This document concerns an antibody Fv against an ANR family transcriptional regulator from the Vibrio harveyi group. HC and LC are the antibody's heavy and light chains, and each chain is numbered sequentially as shown.

Target: MKSKTYVELAKHAGQAEREGRWQDAYQFWSLAQQNASGNHTDNAWAERRALFCQHRIPKPNPIVAKLKTYFFNKSYRHDQ
Starting binder: VH: QVQLQQSGPELVRPGASVKMSCKASGYDFLFYIIHWVKQRPGQALEWIGMINPYDGSATLNQKFRGKATLNVDKSSNTAYMQLSSLTSEDSAVYYCARQVLSRIYWGQGTTLTVSS VL: DIQMTQSPASLSASVGETVTITCRASENIGSMLTWYQQKQGKSPQLLVYNADILEEGVPSRFSGSGSGTQFSLKINSLQPEDFGGYFCQHRGGNPRTFGGGTKLEVK

Co-folded model of the target and the binder:
């Protein structure tokens, strides 16, 4: 069964998608997904929609993104 | 950059309470669930619970009902956990963690020592 | 509650060897399983999410597999920096639970 919180957040996400607000849509689908943990179907759907919306957010320069990933991984794996 | 900065180590007496913080930066705090996790030395991690910053609702592991209380302060982008009626069994490292879809990213941990 | 059974609890291996760590869920969790590495004194680090998707920047010698109730983390050609702790976690319901962990030590 869908939770009331999931349905409310998914509605907000859908509205943001229809209005082309891709960052907002991603954030609402992400939160909807967290509120669907007991429903595998809703969890998978919300994740797929979040990824779809994320892909449509304007991306930073790939070199900048690669540098951020490098420093993030350095922190993750070599941080004291 | 995205960061979860947890409060410093705590040394407390049995029977006391402690409140730990987890300050978030570099992202929109309201849209990502914060988890709290306990790790005793050399033991498996235990999920304490999670809090949804959007509406302040919390879900606790039943094992921690009456022990842990989760809150957020939206104005400071900070999640809090209070532990009450401390015993030596509460001595552990406590983590907050941010969930991003299926991915979990952890703070640095807060060490709690409960000593008579 | 969903229980995660992780094995082995301890594993000794040499640099260059291939090792496999397993987690079994007490009920079907689909692909909602995460693998973490934890070095002593450090916070956990994400390796694999959704059972088989490598986190950005994780070396390709790591791989995850499985679905439903049976999951594996494989580390090909161990490097010195791979020794440490490993554990799984499910997202299949609440409470979240973790595998008991595997301590990977140099032989």
């Amino acid at each position: 069964m869908k939770s009331k919180t999931y349905v409310e957040l998914a509605k907000h996400a859908g509205q943001a998608e229809r209005e082309g607000r891709w960052q907002d849509a991603y954030q609402f689908w992400s939160l909807a997904q967290q509120n669907a943990s007991g429903n595998h179907t809703d969890n998978a759907w919300a994740e797929r929609r979040a990824l779809f919306c994320q892909h449509r957010i304007p991306k930073p320069n790939p070199i900048v993104a690669k540098l951020k990933t490098y420093f993030f991984n350095k922190s993750y794996r070599h941080d004291q | 950059q995205v960061q979860l900065q947890q409060s410093g180590p705590e040394l407390v007496r049995p029977g006391a309470s402690v409140k730990m913080s987890c300050k978030a930066s570099g992202y929109d705090f309201l849209f990502y669930i914060i988890h709290w996790v306990k790790q005793r030395p050399g033991q498996a991690l235990e999920w304490i619970g999670m809090i949804n910053p959007y509406d302040g609702s919390a879900t606790l592991n039943q094992k921690f009902r009456g022990k842990a209380t989760l809150n957020v302060d939206k104005s400071s982008n900070t999640a809090y956990m209070q532990l009450s009626s401390l015993t030596s069994e509460d001595s552990a490292v406590y983590y907050c963690a941010r969930q991003v879809l299926s991915r979990i990213y952890w703070g640095q941990g807060t060490t709690l020592t409960v000593s008579s | 509650d969903i229980q995660m059974t992780q094995s082995p609890a301890s594993l000794s291996a040499s640099v260059g060897e291939t090792v496999t760590i397993t987690c079994r869920a007490s009920e079907n969790i689909g692909s909602m399983l995460t693998w973490y590495q934890q070095k002593q004194g450090k916070s956990p680090q994400l390796l694999v999410y959704n059972a088989d998707i490598l986190e950005e920047g994780v070396p390709s010698r790591f791989s995850g597999s499985g679905s439903g109730t049976q999951f594996s983390l494989k580390i090909n050609s161990l490097q010195p920096e791979d020794f440490g702790g490993y554990f799984c976690q499910h997202r299949g319901g609440n409470p979240r639970t973790f595998g008991g962990g595997t301590k990977l030590e140099v032989k």

Every structure and every binding outcome discussed here was computed; none was measured at the bench.

The first candidate carried two replacements, HC Asp28Asn in CDR-H1 and LC Gly30Tyr in CDR-L1. In the starting design, HC Asp28 only grazed target Gln27, and LC Gly30, with no side chain to offer, only grazed target His40. After the two replacements, the binder was predicted to hold on to the target more tightly than the incumbent did, so this candidate became the new incumbent. HC Asn28 made no more contact than the aspartate had, while LC Tyr30 now lay against His40. The added aromatic surface probably helped, though the pair was never separated.

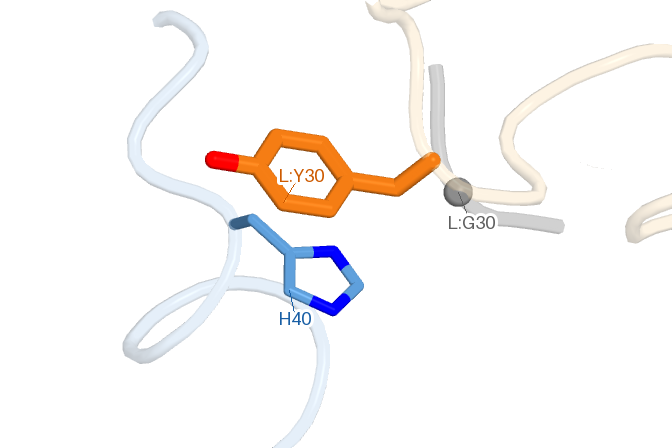
LC Gly30Tyr beside target His40, with the old side chain in gray, the new one in orange and the target residue in blue. Dashes in these pictures mark polar contacts in a single prediction; a bond that most other predictions lack is treated as absent in the text.

The next candidate combined HC Gln99Asp and HC Ser102Gly in CDR-H3 with LC Met32Glu in CDR-L1. In the incumbent, HC Gln99 lay against target Gln34 and hydrogen-bonded to it through its backbone, HC Ser102 hydrogen-bonded to target Gln33 and Glu47, and LC Met32 rested on target Asn43. With the three replacements introduced, the predicted affinity of the binder for the target fell sharply, and the incumbent stayed. The model could not place this complex with confidence, so its new contacts cannot be read. Two of the replacements added negative charge near a surface that includes Glu47, which may have contributed, but the three effects cannot be told apart.

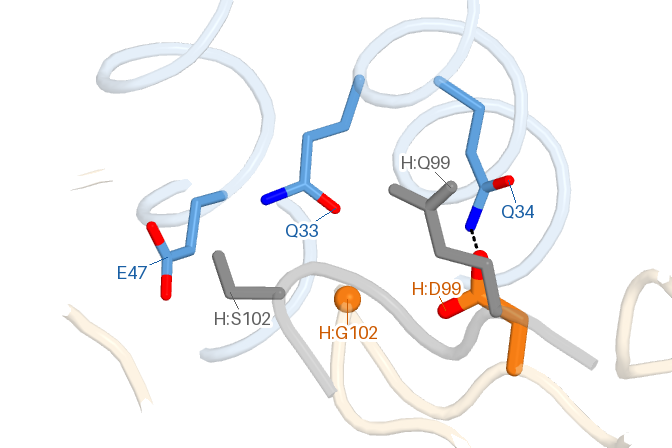
HC Gln99Asp and HC Ser102Gly near target Gln33, Gln34 and Glu47.

Then came HC Tyr54Ile in CDR-H2 together with HC Gln99Tyr in CDR-H3. HC Tyr54 lay across target Phe28 and Leu31, and HC Gln99 had its contact and backbone hydrogen bond with target Gln34. The predicted effect of this pair on binding was detrimental, and the incumbent was kept. HC Ile54 still reached Leu31 but not Phe28, and HC Tyr99 touched Gln34 without the backbone hydrogen bond. The binder also shifted: HC His35 and HC Leu101 gained hydrogen bonds to Gln34, while HC Phe31 lost Phe28. A likely reason is the loss of aromatic contact around Phe28.

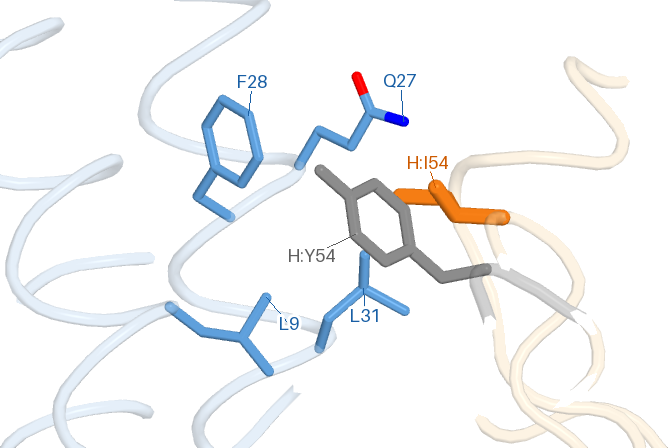
HC Tyr54Ile near target Leu9, Gln27, Phe28 and Leu31.

Another candidate joined HC Ile33Leu in CDR-H1 to HC Asn52Phe and HC Tyr54Ile in CDR-H2. HC Ile33 touched target Gln34 and hydrogen-bonded to it through its backbone, HC Asn52 skimmed target Leu31 and Asn35, and HC Tyr54 covered Phe28 and Leu31. After these replacements, the binder was predicted to hold on to the target far more loosely than the incumbent did, and the incumbent stood. HC Leu33 kept its predecessor's contacts, and HC Phe52 pressed on Leu31 and Gln34. But the pose moved, HC Ile54 had no steady partner, and HC Phe31 again came away from Phe28. Perhaps the bulk of HC Phe52 displaced its neighbors; the grouping leaves that open.

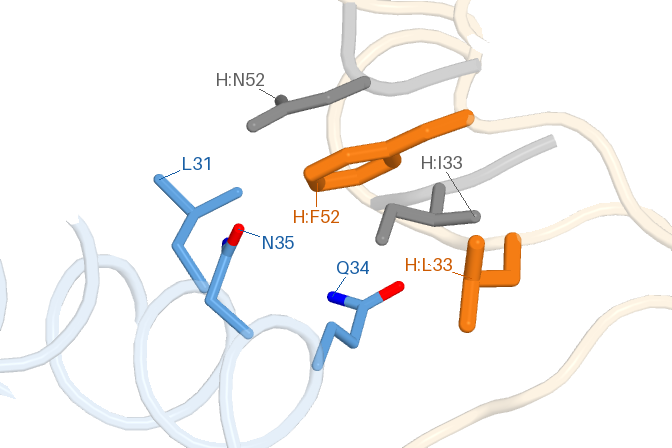
HC Ile33Leu and HC Asn52Phe near target Leu31, Gln34 and Asn35.

HC Leu101His in CDR-H3 was paired with LC Gly92Ser in CDR-L3. HC Leu101 sat among target Ser30, Glu47, Ala50 and Leu51, with a backbone hydrogen bond to Gln33, whereas LC Gly92 only brushed target Gly38. With both replacements introduced, the affinity of the binder for the target was predicted to fall steeply, and the incumbent remained. No trustworthy pose came out, so the new contacts are unknown. Histidine is more polar than leucine and would suit Ala50 and Leu51 less well, which may be the main cost, though LC Ser92 cannot be cleared.

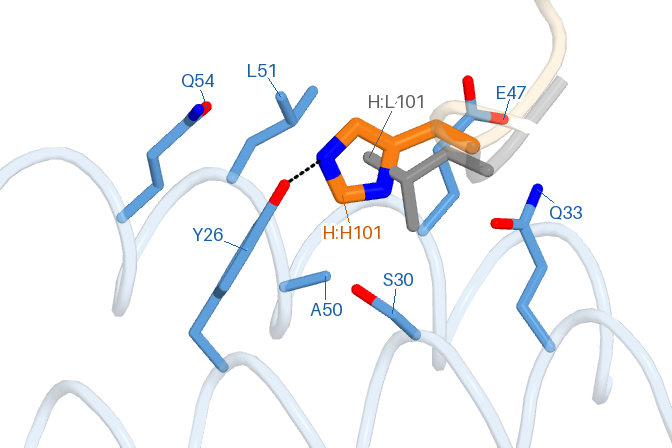
HC Leu101His near target Tyr26, Ser30, Gln33, Glu47, Ala50, Leu51 and Gln54.

The following candidate held HC Phe31Tyr and HC Ile33Met in CDR-H1, and HC Ser102Arg in CDR-H3. HC Phe31 lay on target Gln27 and Phe28, HC Ile33 on Gln34, and HC Ser102 hydrogen-bonded to Gln33 and Glu47. The predicted effect of the trio on binding was detrimental, so the incumbent was retained. Some contacts grew: HC Met33 reached Leu31, Gln34 and Asn35, and HC Arg102 formed a salt bridge with Glu47. Against that, HC Tyr31 kept Gln27 but lost Phe28, HC Leu101 drew away from Glu47, and the pose shifted. The new salt bridge evidently did not pay for the rest.

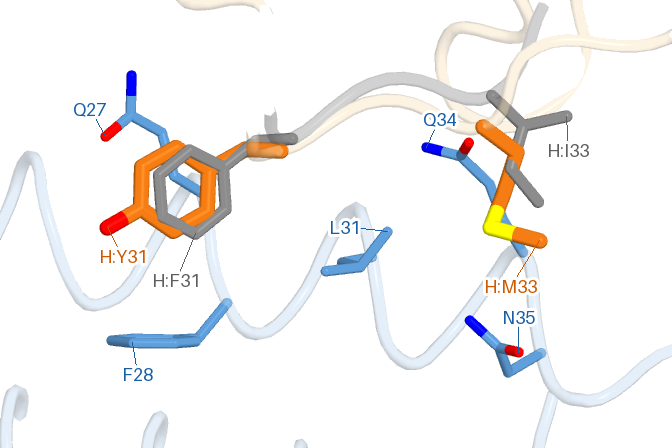
HC Phe31Tyr and HC Ile33Met near target Gln27, Phe28, Leu31, Gln34 and Asn35.

HC Tyr54Ala in CDR-H2 was then tried with HC Val100Pro in CDR-H3. HC Tyr54 covered target Phe28 and Leu31; HC Val100 merely skimmed Tyr26 and Gln34. After this pair of replacements, the binder was expected to hold on to the target much more loosely than the incumbent did, and the incumbent stayed in place. The model gave no reliable pose. Alanine removes nearly all of the tyrosine's surface, and proline restricts the backbone of a loop, so either could be responsible.

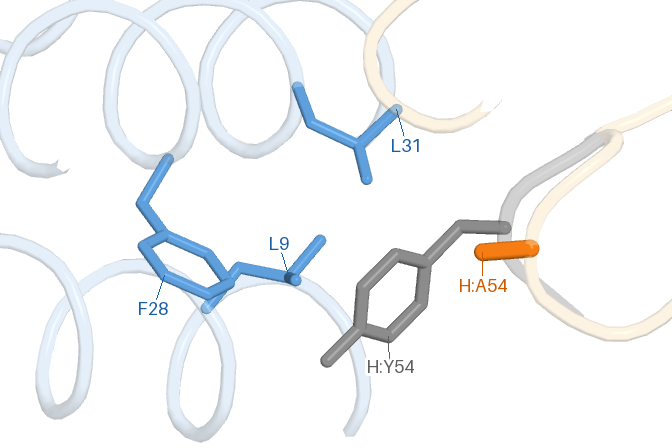
HC Tyr54Ala near target Leu9, Phe28 and Leu31, with the variant laid onto the earlier design's pose.

A single replacement followed, HC Ile33Asn in CDR-H1. HC Ile33 had been an oily side chain resting on target Gln34, with a backbone hydrogen bond to the same residue. With HC Ile33Asn introduced, the predicted affinity of the binder for the target rose, and this candidate became the incumbent. The backbone hydrogen bond survived, and the asparagine side chain added hydrogen bonds to the backbone of Gln34 and to Asn35. Nearby, HC Phe31 gained a backbone hydrogen bond to Gln34 and HC Tyr54 reached Leu9, while HC Leu101 lost Glu47. Since nothing else was changed, the gain belongs to this replacement, probably because a polar side chain suits a polar patch.

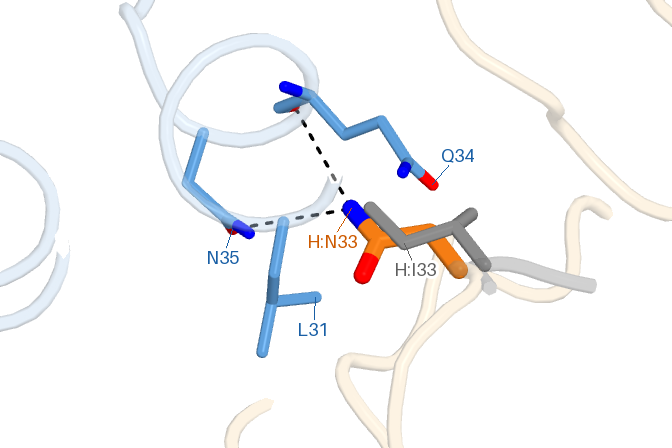
HC Ile33Asn near target Leu31, Gln34 and Asn35.

Three replacements were next made on that design: HC Tyr32His in CDR-H1, HC Asn52Ile in CDR-H2 and HC Gln99Asp in CDR-H3. HC Tyr32 made only light contact with several target residues, HC Asn52 lay on Leu31, and HC Gln99 lay on Gln34. The predicted effect of the three on binding was favorable, and the candidate replaced the incumbent. HC Ile52 now covered both Leu31 and Asn35, HC Asp99 stayed on Gln34, and HC His32 still made only light contact. Some contacts went, including the HC Ser102 hydrogen bond to Glu47. Better greasy contact with Leu31 is a plausible source of the gain, but the three were not separated. HC Asp99 had also been in a group that lost badly, so its company matters.

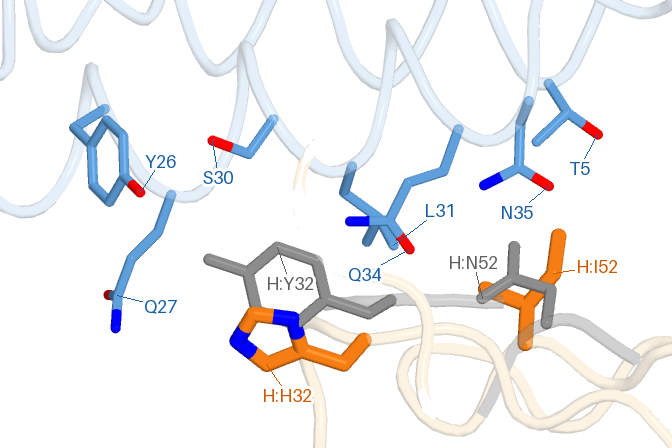
HC Asn52Ile and HC Tyr32His near target Thr5, Tyr26, Gln27, Ser30, Leu31, Gln34 and Asn35.

LC Gly92Tyr in CDR-L3 was tested alone. LC Gly92 had only a glancing contact with target Gly38. After LC Gly92Tyr, the binder was predicted to hold on to the target about as tightly as the incumbent did, and the incumbent was left unchanged. Yet the tyrosine lay on Gly38 and His40 and hydrogen-bonded to Gly38, and LC Asn94 gained a backbone hydrogen bond to Ser37. The contacts do not explain why so much addition counted for so little.

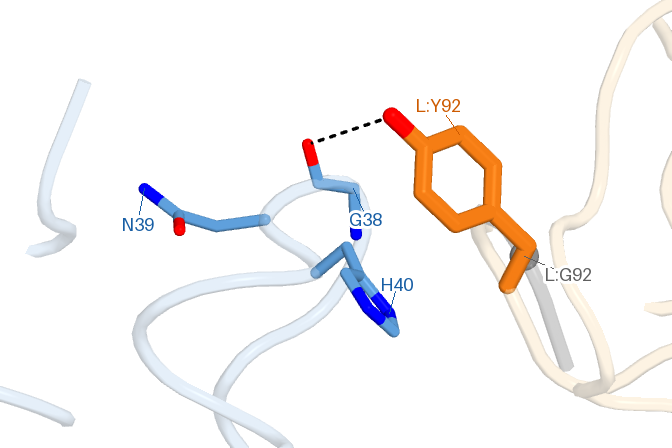
LC Gly92Tyr near target Gly38, Asn39 and His40.

HC Leu30Ile in CDR-H1 swapped one branched, oily side chain for another where HC Leu30 only skimmed target Leu31. With HC Leu30Ile introduced, the predicted affinity of the binder for the target held steady, and the incumbent stayed. The isoleucine touched Leu31 just as lightly, as one might expect of such similar side chains at the rim.

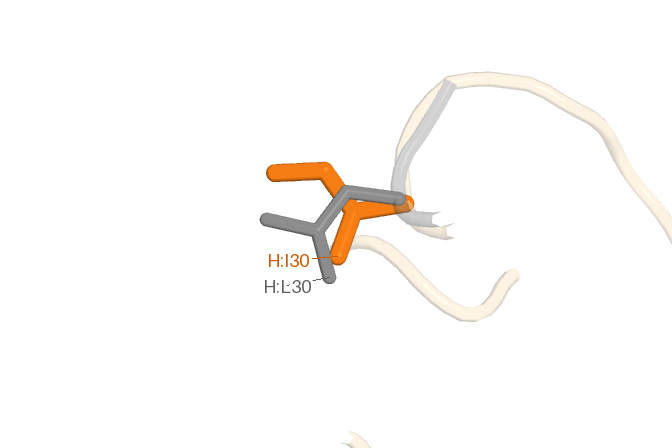
HC Leu30Ile, where no target residue is close enough to be drawn.

HC Ser102Gly in CDR-H3 now appeared by itself. In this incumbent, HC Ser102 hydrogen-bonded to target Gln33. The predicted effect of HC Ser102Gly on binding was neutral, and the incumbent was kept. The glycine only grazed Gln33, and HC Tyr54 lost its contact with Leu9. The serine's hydrogen bond thus seems to contribute little in this design.

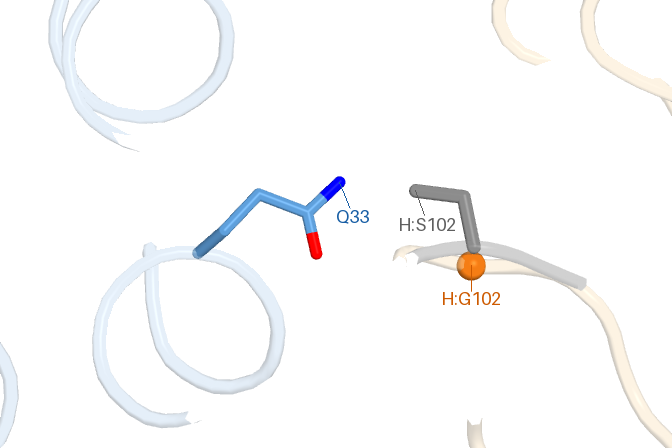
HC Ser102Gly near target Gln33.

HC Arg103Leu, one position further along CDR-H3, replaced a charged side chain that had no steady contact with the target. After HC Arg103Leu, the binder was predicted to hold on to the target far more loosely than the incumbent did, and the incumbent stood. The leucine made no steady contact either, but the whole pose shifted. Contacts alone do not explain this; the arginine may help support the loop from within the antibody.

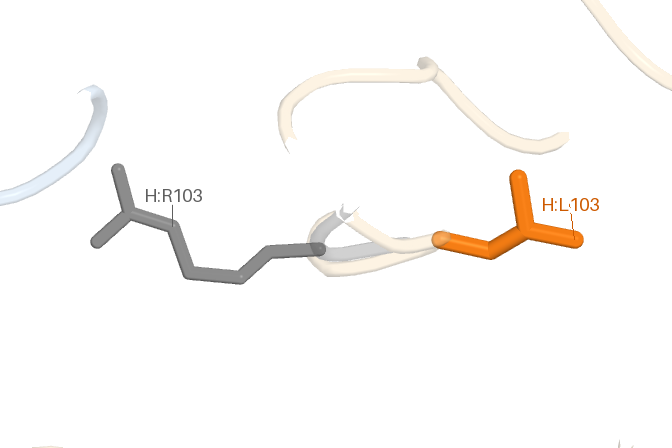
HC Arg103Leu, with the old binder laid onto the new pose and no target residue close enough to be drawn.

HC Ile104Leu in CDR-H3 was combined with LC Gly92Tyr. HC Ile104 had no steady target contact, and LC Gly92 just brushed Gly38. With both replacements introduced, the modelled affinity of the binder for the target held steady, and the incumbent remained. LC Tyr92 again settled on Gly38 and His40, and LC Arg91 gained a salt bridge with Glu47. As before, extra contacts at this edge brought no predicted benefit.

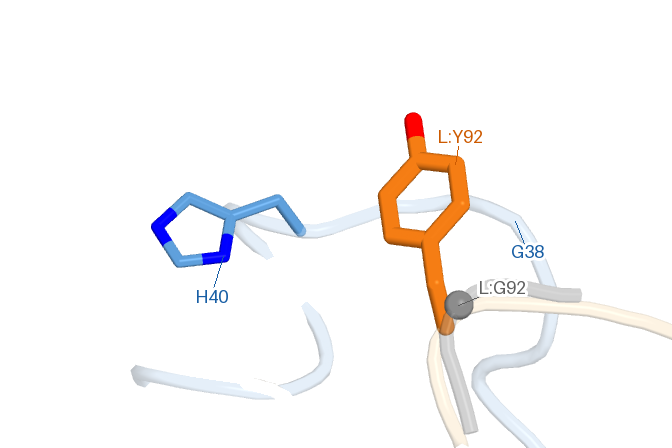
LC Gly92Tyr near target Gly38 and His40.

LC Met32Glu in CDR-L1 was next examined alone. LC Met32 lay against target His40 and Asn43. The predicted effect of LC Met32Glu on binding was neutral, so the incumbent stayed. The glutamate hydrogen-bonded to the same two residues, but LC Arg91 lost its hydrogen bond to Asn43. One polar gain offset by one polar loss would fit the result.

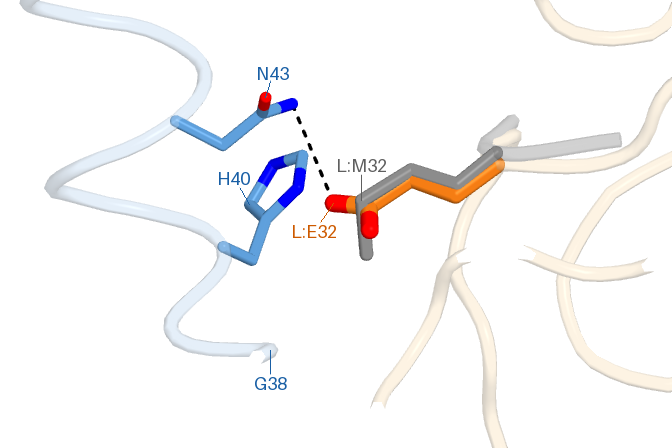
LC Met32Glu near target Gly38, His40 and Asn43.

A broader candidate joined HC Asp99Thr and HC Tyr105Trp in CDR-H3 to LC Asn50Tyr in CDR-L2. HC Asp99 lay on target Gln34, HC Tyr105 had no steady target contact, and LC Asn50 hydrogen-bonded to Glu47. After these replacements, the binder was predicted to hold on to the target far more loosely than the incumbent did, and the incumbent was retained. This is puzzling from the contacts: HC Thr99 added a hydrogen bond to Gln34, and LC Tyr50 kept the one to Glu47 and covered more of that residue. Only the LC Arg91 hydrogen bond to Asn43 was lost. The larger HC Trp105 may have disturbed the loop, but nothing isolates it.

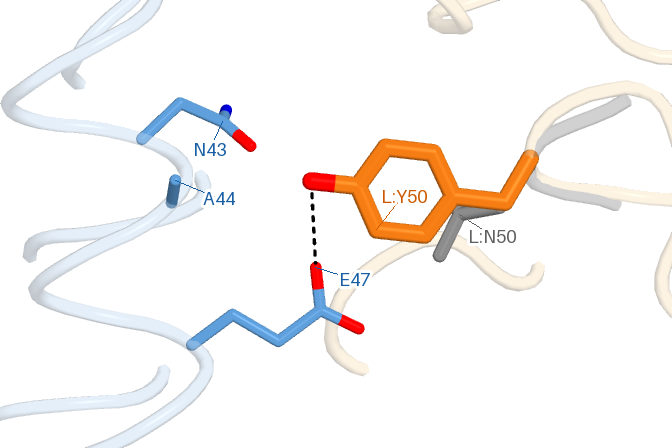
LC Asn50Tyr near target Asn43, Ala44 and Glu47.

HC Ser57Glu in CDR-H2 was paired with LC Met32Glu. HC Ser57 had no steady target contact, and LC Met32 lay on His40 and Asn43. With the pair introduced, the predicted affinity of the binder for the target held steady, leaving the incumbent in place. HC Glu57 reached Thr5 with a hydrogen bond and LC Glu32 bonded to His40 and Asn43, while LC Asn50 and LC Arg91 lost their hydrogen bonds to Glu47 and Asn43. Gains and losses again seemed to balance.

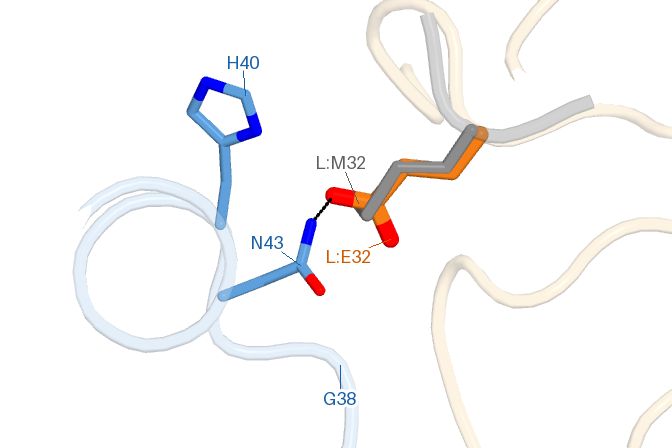
LC Met32Glu near target Gly38, His40 and Asn43.

Another candidate carried HC Asn33Phe in CDR-H1, HC Asp99Gln in CDR-H3 and LC Tyr30Gly in CDR-L1. HC Asn33 hydrogen-bonded to target Gln34 and Asn35, HC Asp99 lay on Gln34, and LC Tyr30 lay on His40. The predicted effect of the three on binding was strongly detrimental, and the incumbent was kept. HC Phe33 lost the hydrogen bond to Asn35, LC Gly30 only grazed His40, and the pose shifted, taking HC Phe31 off Phe28. HC Gln99 still touched Gln34. Losing polar contact at HC 33 and aromatic contact at LC 30 probably both hurt, in unknown shares.

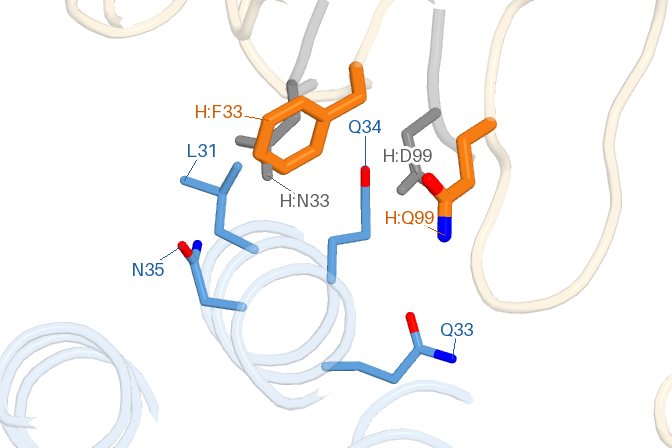
HC Asn33Phe and HC Asp99Gln near target Leu31, Gln33, Gln34 and Asn35.

The best design overall was therefore the candidate that introduced HC Tyr32His, HC Asn52Ile and HC Gln99Asp, which also carried HC Asp28Asn, HC Ile33Asn and LC Gly30Tyr. It was predicted to bind far better than the starting design.

Final binder: VH: QVQLQQSGPELVRPGASVKMSCKASGYNFLFHNIHWVKQRPGQALEWIGMIIPYDGSATLNQKFRGKATLNVDKSSNTAYMQLSSLTSEDSAVYYCARDVLSRIYWGQGTTLTVSS VL: DIQMTQSPASLSASVGETVTITCRASENIYSMLTWYQQKQGKSPQLLVYNADILEEGVPSRFSGSGSGTQFSLKINSLQPEDFGGYFCQHRGGNPRTFGGGTKLEVK

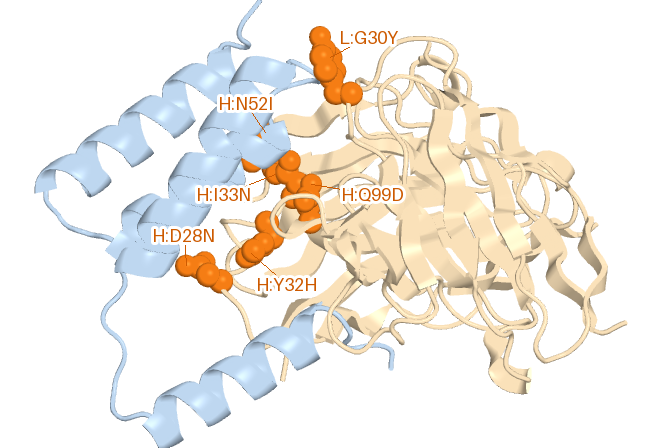
The whole final complex, with the target in pale blue, the binder in pale orange and the side chains that differ from the start as orange spheres.

What does this target want from a binder? On the greasy face formed by Leu9, Phe28 and Leu31, the predictions favor aromatic side chains at HC 31 and HC 54 and a compact oily one at HC 52. Phenylalanine at HC 31 and tyrosine at HC 54 are the safer choices, since their substitutes appeared only in losing groups. Beside Gln34 and Asn35, they favor asparagine at HC 33, the best-supported lesson because that gain was isolated. HC Leu101 suits the pocket around Ser30, Gln33 and Ala50, and an aromatic side chain at LC 30 suits His40, though both rest on grouped changes.

HC Arg103 is best left alone, even though it does not touch the target. HC 99 is less certain: aspartate appeared in both a winning and a losing group. LC Asn50 is a sensible partner for Glu47, but its one substitute was tested only in company. HC 30, HC 102 and LC 32 tolerated single changes in the final design, and LC 92 accepted tyrosine without benefit, so these are poor places to look for large gains.

The predictions advise against oily side chains at HC 33, shrinking HC Tyr54, and judging a change by its number of new contacts. Extra negative charge near Glu8 and Glu47 also deserves caution, since HC Asp55 already sits close to Glu8, although HC Ser57Glu and LC Met32Glu together did no predicted harm.